# Minibinder substitutions at the PUA domain of glutamate 5-kinase 1

The binder covers a surface formed by a strand edge, a neighbouring loop and the hydrophobic side chains between them. It belongs to the PUA domain of glutamate 5-kinase 1 from Bacillus licheniformis. Every structure and outcome here is a prediction, with no binding measurements behind it.

Target sequence: SGKITVDEGAELAITENGGSLLPAGVTAISGDFPKGAVVEVYGPNGLAGKGQTLYSAAELEEVKGKRSDEFHHEEGIE

Starting binder: MSRRERARALLDEVAARLAAARRRGEEEVPFTYAEMRETVRAVNRALGRPNFILIEDPRDEDAEPSIPVEPQAEFVAEQLEALDQ

A model of the two together, with the target as the first chain:
């Protein structure tokens, strides 16, 4: 099973907007999983719920890696 | 059609496509982001809360990822269990 961690903005959007999560809001990925997997989603306030990822773990690492590569950009948009 | 009935109809359609793929020996089935978004939203509406999260790429509105049959079957099973509450 897989886990993803999201930022506060993404956690709030999930609560307010009915469950869509952008890959850019993902901050960490744990486990190995294919496209379509059911994963646990964690935010700063703990377990936010379960989700289905339309990206594999490797694909999400590419997006998260891009955001990690923007460490010196405090607003990390993209 | 009630919100619950609509959500089940969408899940049944996903399940039917998985069953057809299994009969053809296919391990993955394409689904568009729009289809999966509509399905997740229909279930969440039927339950009255953001019950399930969809991780998607909005830049590819018509993108059609091939989703392995077994993870998608797990997704369907979890949604149907939630609706049976």
């Amino acid at each position: 099973s897989g886990k993803i961690t999201v930022d506060e903005g993404a956690e709030l959007a999930i609560t307010e907007n009915g469950g869509s999560l952008l890959p850019a809001g993902v901050t960490a990925i744990s486990g190995d999983f294919p496209k379509g997997a059911v994963v646990e989603v964690y935010g700063p306030n703990g377990l936010a719920g379960k989700g289905q990822t339309l990206y594999s773990a490797a694909e999400l690492e590419e997006v998260k890696g891009k955001r990690s590569d923007e460490f010196h950009h405090e607003e990390g948009i993209e | 059609m009630s919100r619950r009935e609509r959500a089940r109809a969408l899940l049944d359609e996903v399940a039917a496509r998985l069953a057809a793929a299994r009969r053809r020996g296919e391990e993955e089935v394409p689904f568009t982001y729009a289809e999966m978004r509509e399905t997740v939203r229909a279930v969440n509406r039927a339950l009255g809360r953001p019950n399930f999260i969809l991780i998607e790429d909005p830049r590819d509105e018509d993108a059609e990822p091939s989703i392995p049959v077994e993870p998608q079957a797990e997704f369907v099973a979890e949604q149907l269990e939630a609706l049976d509450q």

The binder's second strand makes backbone hydrogen bonds to target K50, Q52 and L54 on one side and to target G19 and L21 on the other. Its second and third helices supply flanking contacts. Each trial makes one substitution in the current lead, the best design up to that point.

## Trial 1: Y33I

Binder Y33, in the second helix, rests against target L54. With isoleucine in its place, the design ranks better than the start and becomes the current lead. I33 touches the same leucine, so an aliphatic side chain appears sufficient here, although the contacts do not explain the gain.

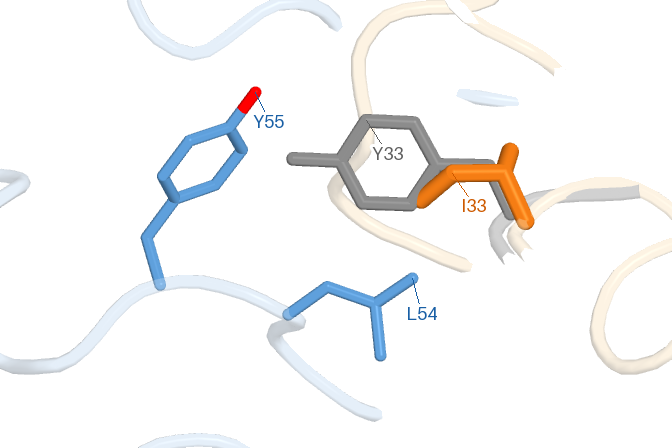
Y33I beside target L54 and Y55, with the old side chain in gray, the new one in orange and target residues in blue. The close-ups each come from a single predicted structure, whose polar contacts are dashed; a bond that most other predictions lack is treated as absent in the text.

## Trial 2: P71I

Isoleucine replaces binder P71, a third-helix residue lying against target G36. The modelled interface deteriorates, and proline stays. I71 only grazes target G36, V38 and Q52, and the binder's second strand loses packing on V38 and Q52. The compact proline ring may fit against the glycine better than a branched side chain does.

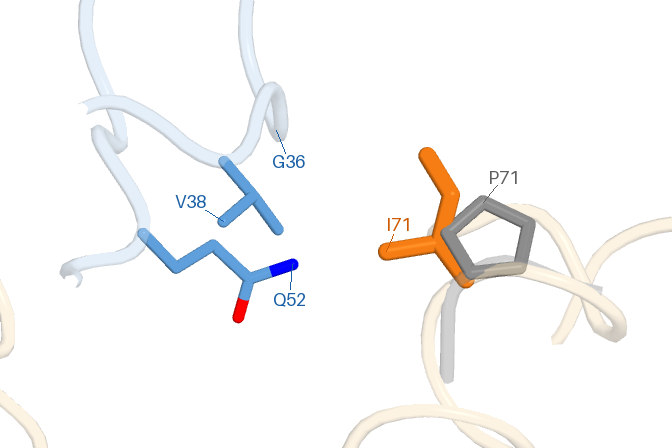
P71I near target G36, V38 and Q52, with the old binder laid onto the new pose.

## Trial 3: P58V

In the loop after the second strand, binder P58 contacts target L22. The valine variant scores below the current lead and is dropped. V58 finds no lasting partner on the target, so the likely cost is giving up a contact without supplying another at this position.

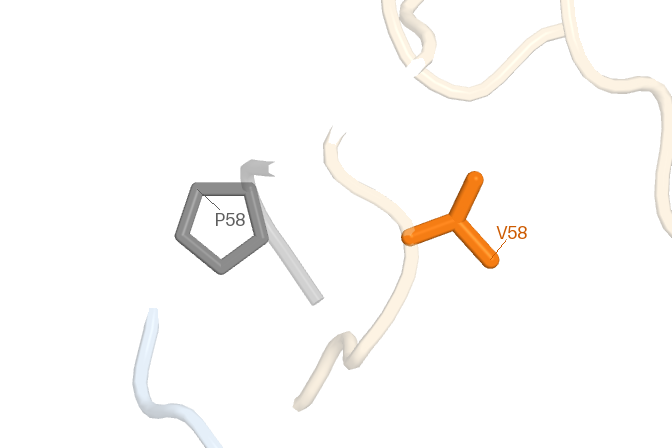
P58V with the old binder superimposed on the new pose and no target residue near enough to draw.

## Trial 4: Q72Y

Binder Q72, in the third helix, hydrogen-bonds to target Q52. Changing it to tyrosine is predicted to stabilize the complex, and the substitution is carried forward.

Y72 packs against target Q52 in place of the hydrogen bond. Binder N51 gains a backbone bond to target K50 and binder F75 reaches target V38, while binder F52 sheds some packing. A broad ring covering the glutamine's flat amide may be worth more than the original polar contact.

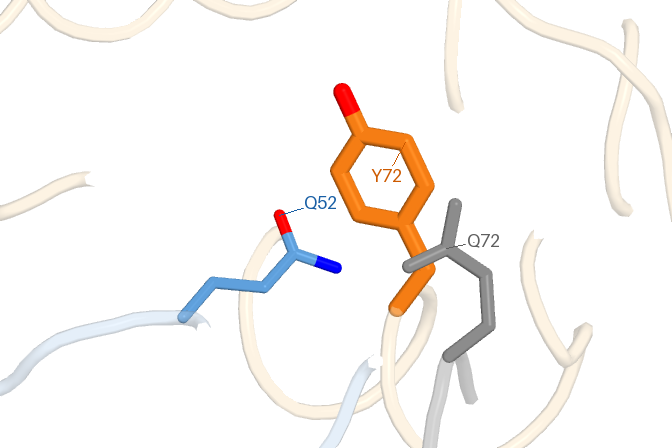
Q72Y alongside target Q52.

## Trial 5: F52Q

Glutamine replaces binder F52, which sits in the second strand and leans on target K50. The design ranks far worse, so phenylalanine is retained. The new glutamine only brushes target G18, G19 and K50, and binder E78 also loses its packing on that lysine. The ring probably gives the lysine's hydrocarbon stem a nonpolar surface that glutamine cannot match.

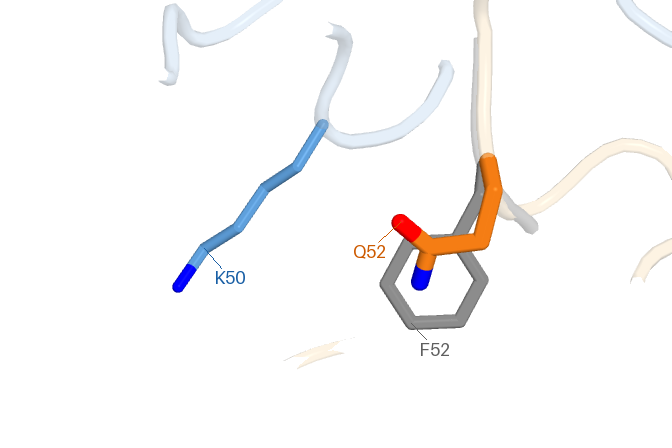
F52Q next to target K50.

## Trial 6: Y72H

Binder Y72, packed against target Q52, becomes histidine. The modelled interface deteriorates sharply, and the current lead is unchanged. H72 hydrogen-bonds to target Q52, while packing on target A48, G51 and L54 is lost elsewhere. Histidine and the original glutamine both make such a bond and both trail tyrosine, suggesting that broad packing matters more here.

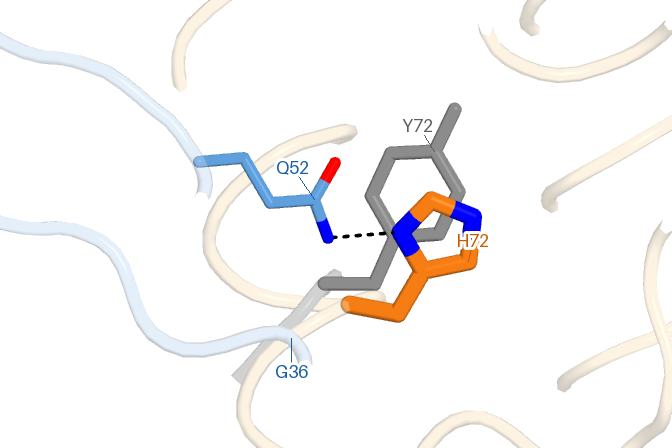
Y72H with target G36 and Q52.

## Trial 7: Y72L

Leucine now replaces binder Y72, again removing the ring that lies on target Q52. This variant scores far below the current lead and is discarded. L72 scarcely reaches the glutamine, and the backbone bond from binder N51 to target K50 disappears. Hydrophobicity alone seems insufficient, which points to the length and flat face of tyrosine.

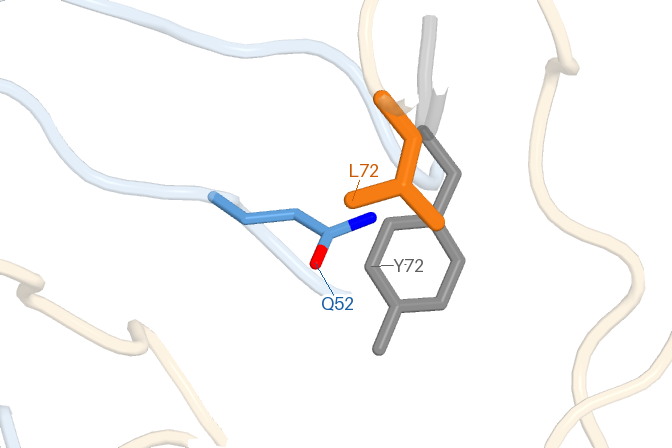
Y72L beside target Q52.

## Trial 8: E78Y

Binder E78, in the third helix, packs against target K50 and forms a salt bridge with it. Tyrosine here is predicted to destabilize the complex and is not adopted. Y78 still touches the lysine but cannot pair with its charge. The pose shifts, and binder I33 and M36 leave target L54, so the salt bridge may help to set the binder's orientation.

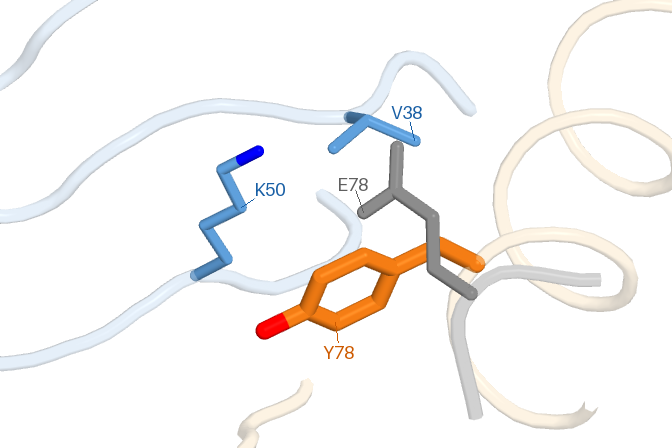
E78Y near target V38 and K50.

## Trial 9: I55L

From the second strand, binder I55 contacts target I4, L21, G51, T53 and Y55. Its isomer leucine ranks worse, and isoleucine stays. L55 keeps the backbone bonds to target Q52 and L54 but trades target I4 and G51 for L22, P23 and L60. Shape is the likely cause: isoleucine branches next to the backbone, which suits a strand and fills the pocket differently.

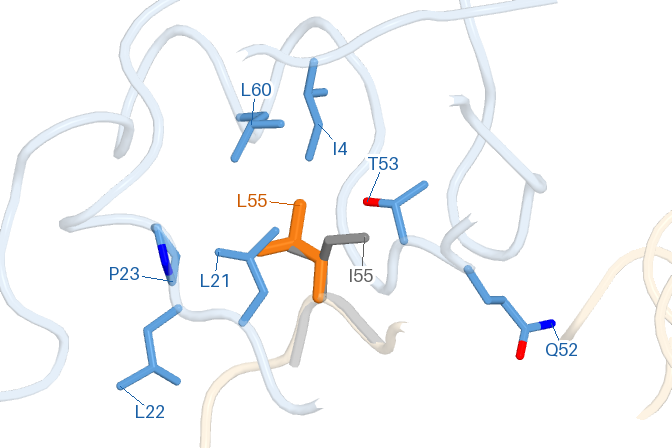
I55L among target I4, L21, L22, P23, Q52, T53 and L60.

## Trial 10: P58Y

Binder P58, which in the current lead touches target L22 and F71, is changed to tyrosine. The modelled interface improves, and the substitution is kept. Y58 settles against target L54, as does binder E56, while binder I33 loses its contact there. Unlike valine, tyrosine may be long enough to reach a new partner that compensates for the proline's contacts.

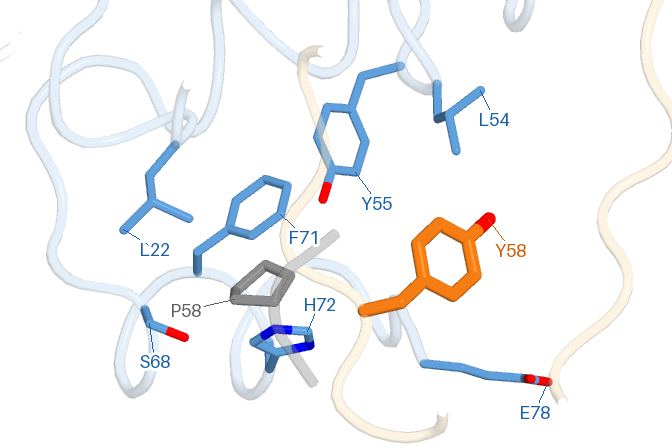
P58Y with target L22, L54, Y55, S68, F71, H72 and E78.

## Trial 11: N51L

Binder N51, in the loop before the second strand, now makes only glancing contact with target K50. The leucine variant scores slightly above the current lead and takes its place. L51 restores the backbone bond to target K50, and binder R41 gains contacts with target N17 and G18. Since that bond uses no side-chain atoms, leucine probably acts indirectly, perhaps through the loop's conformation.

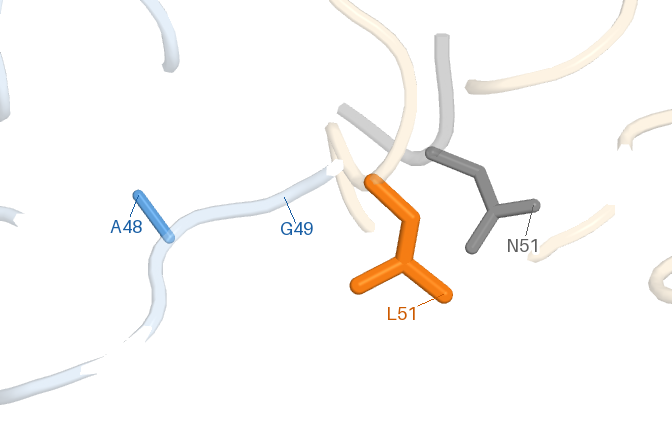
N51L near target A48 and G49.

## Trial 12: V40L

Leucine replaces binder V40, which sits in the second helix against target G19. The substitution is predicted to destabilize the complex considerably, and valine remains. L40 is left with a faint contact to target Q52, while binder R41 and N44 lose their hydrogen bonds to the backbone of target N17 and G18. The larger side chain may not fit where the helix approaches this glycine-rich loop.

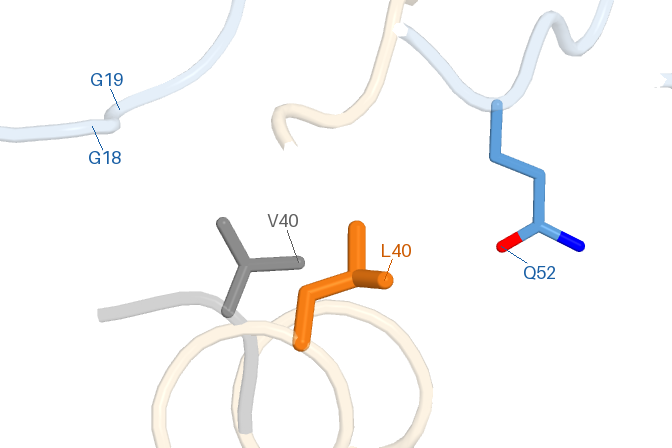
V40L with target G18, G19 and Q52.

## Trial 13: I53K

Binder I53 points from the second strand into a pocket lined by target I14, L21, V41, A48 and G49. With lysine there, the design ranks far worse and is set aside.

K53 preserves the strand's backbone bonds but, of the pocket residues, touches only I14. It hydrogen-bonds to the backbone of target G18, and the pose shifts. Burying a charge among nonpolar groups is costly, which probably drives the lysine out of the pocket.

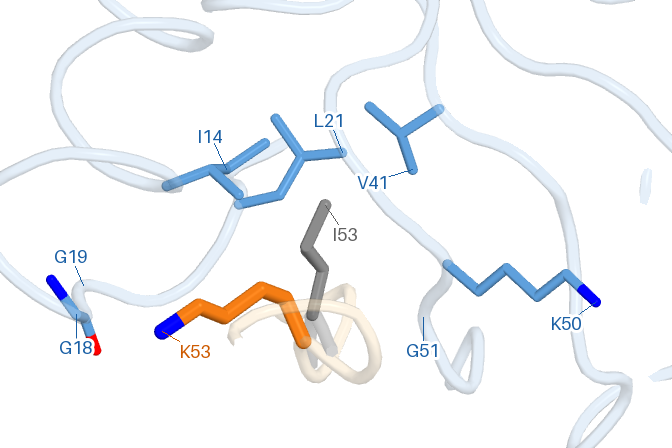
I53K among target I14, G18, G19, L21, V41, K50 and G51.

## Trial 14: D57W

Tryptophan replaces binder D57, a loop residue that touches target L22 and P23 and hydrogen-bonds to both the side chain and backbone of target S68. The variant scores below the current lead, so aspartate stays.

W57 spreads across target L22, P23, Y55, L60, V63, F71 and I77, but the serine bonds vanish. Binder I53 also loses target L21, and binder I55 loses target I4. The bulky ring seems to gain its contacts at the expense of polar bonds and the central strand's fit.

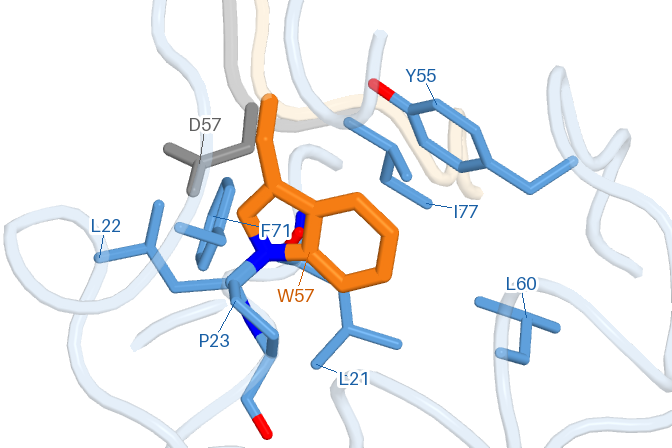
D57W with target L21, L22, P23, Y55, L60, F71 and I77.

## Trial 15: P71Q

Binder P71, still resting on target G36, becomes glutamine. The design probably ranks worse, and proline is kept. Q71 retains that contact and adds a hydrogen bond from its backbone to target Q52, while binder P68 loses target G36. The contacts give no clear explanation, though both substitutions here are consistent with proline helping to shape this part of the binder.

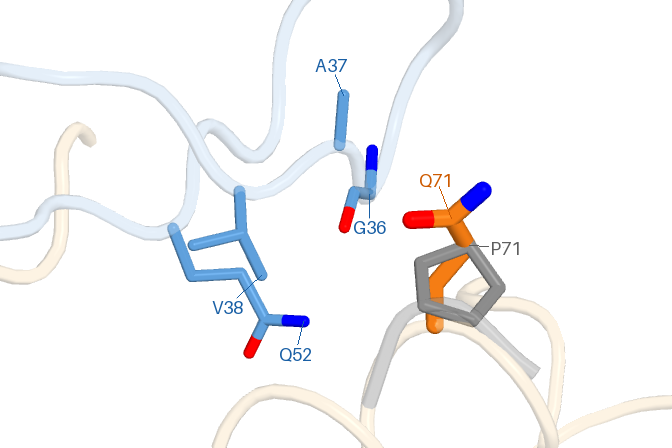
P71Q beside target G36, A37, V38 and Q52.

## The final design

The best design comes from trial 11 and carries Y33I, N51L, P58Y and Q72Y. It ranks far better than the start, and its interface is predicted with confidence.

Final binder: MSRRERARALLDEVAARLAAARRRGEEEVPFTIAEMRETVRAVNRALGRPLFILIEDYRDEDAEPSIPVEPYAEFVAEQLEALDQ

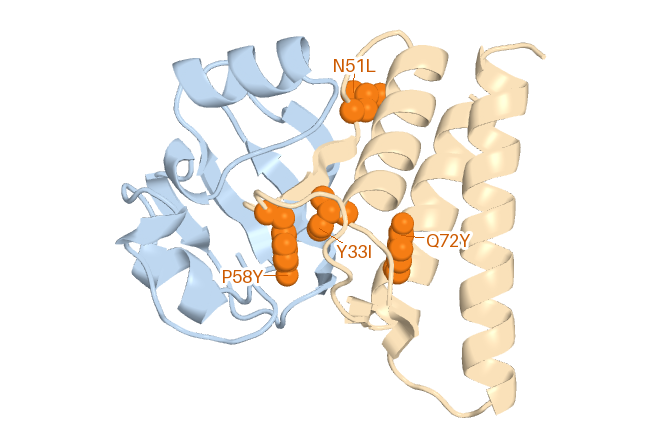
The whole final complex, with the target in pale blue, the binder in pale orange and side chains that differ from the start as orange spheres.

## What this target wants from a binder

The predictions favor a binder strand that bonds through its backbone to both the target's K50 to L54 edge and its G19 to L21 loop. Binder I53 and I55 anchor this strand with branched, nonpolar side chains, and neither a charge at 53 nor leucine at 55 is favored. Target K50 is best served by an aromatic ring at binder position 52 and an acidic partner at 78.

Around the strand, the models prefer tyrosine at binder position 72, against target Q52, and at 58, against target L54. The smaller alternatives tried at both sites fare worse. Isoleucine at binder position 33 helps when introduced but has no steady target contact in the final model, and leucine at 51 adds only a slight gain.

Elsewhere on the binder, the predictions favor compact residues: V40 against the target's glycine-rich loop, D57 bonded to target S68, and P71 on target G36. They argue against added bulk at these positions, even when it brings new contacts.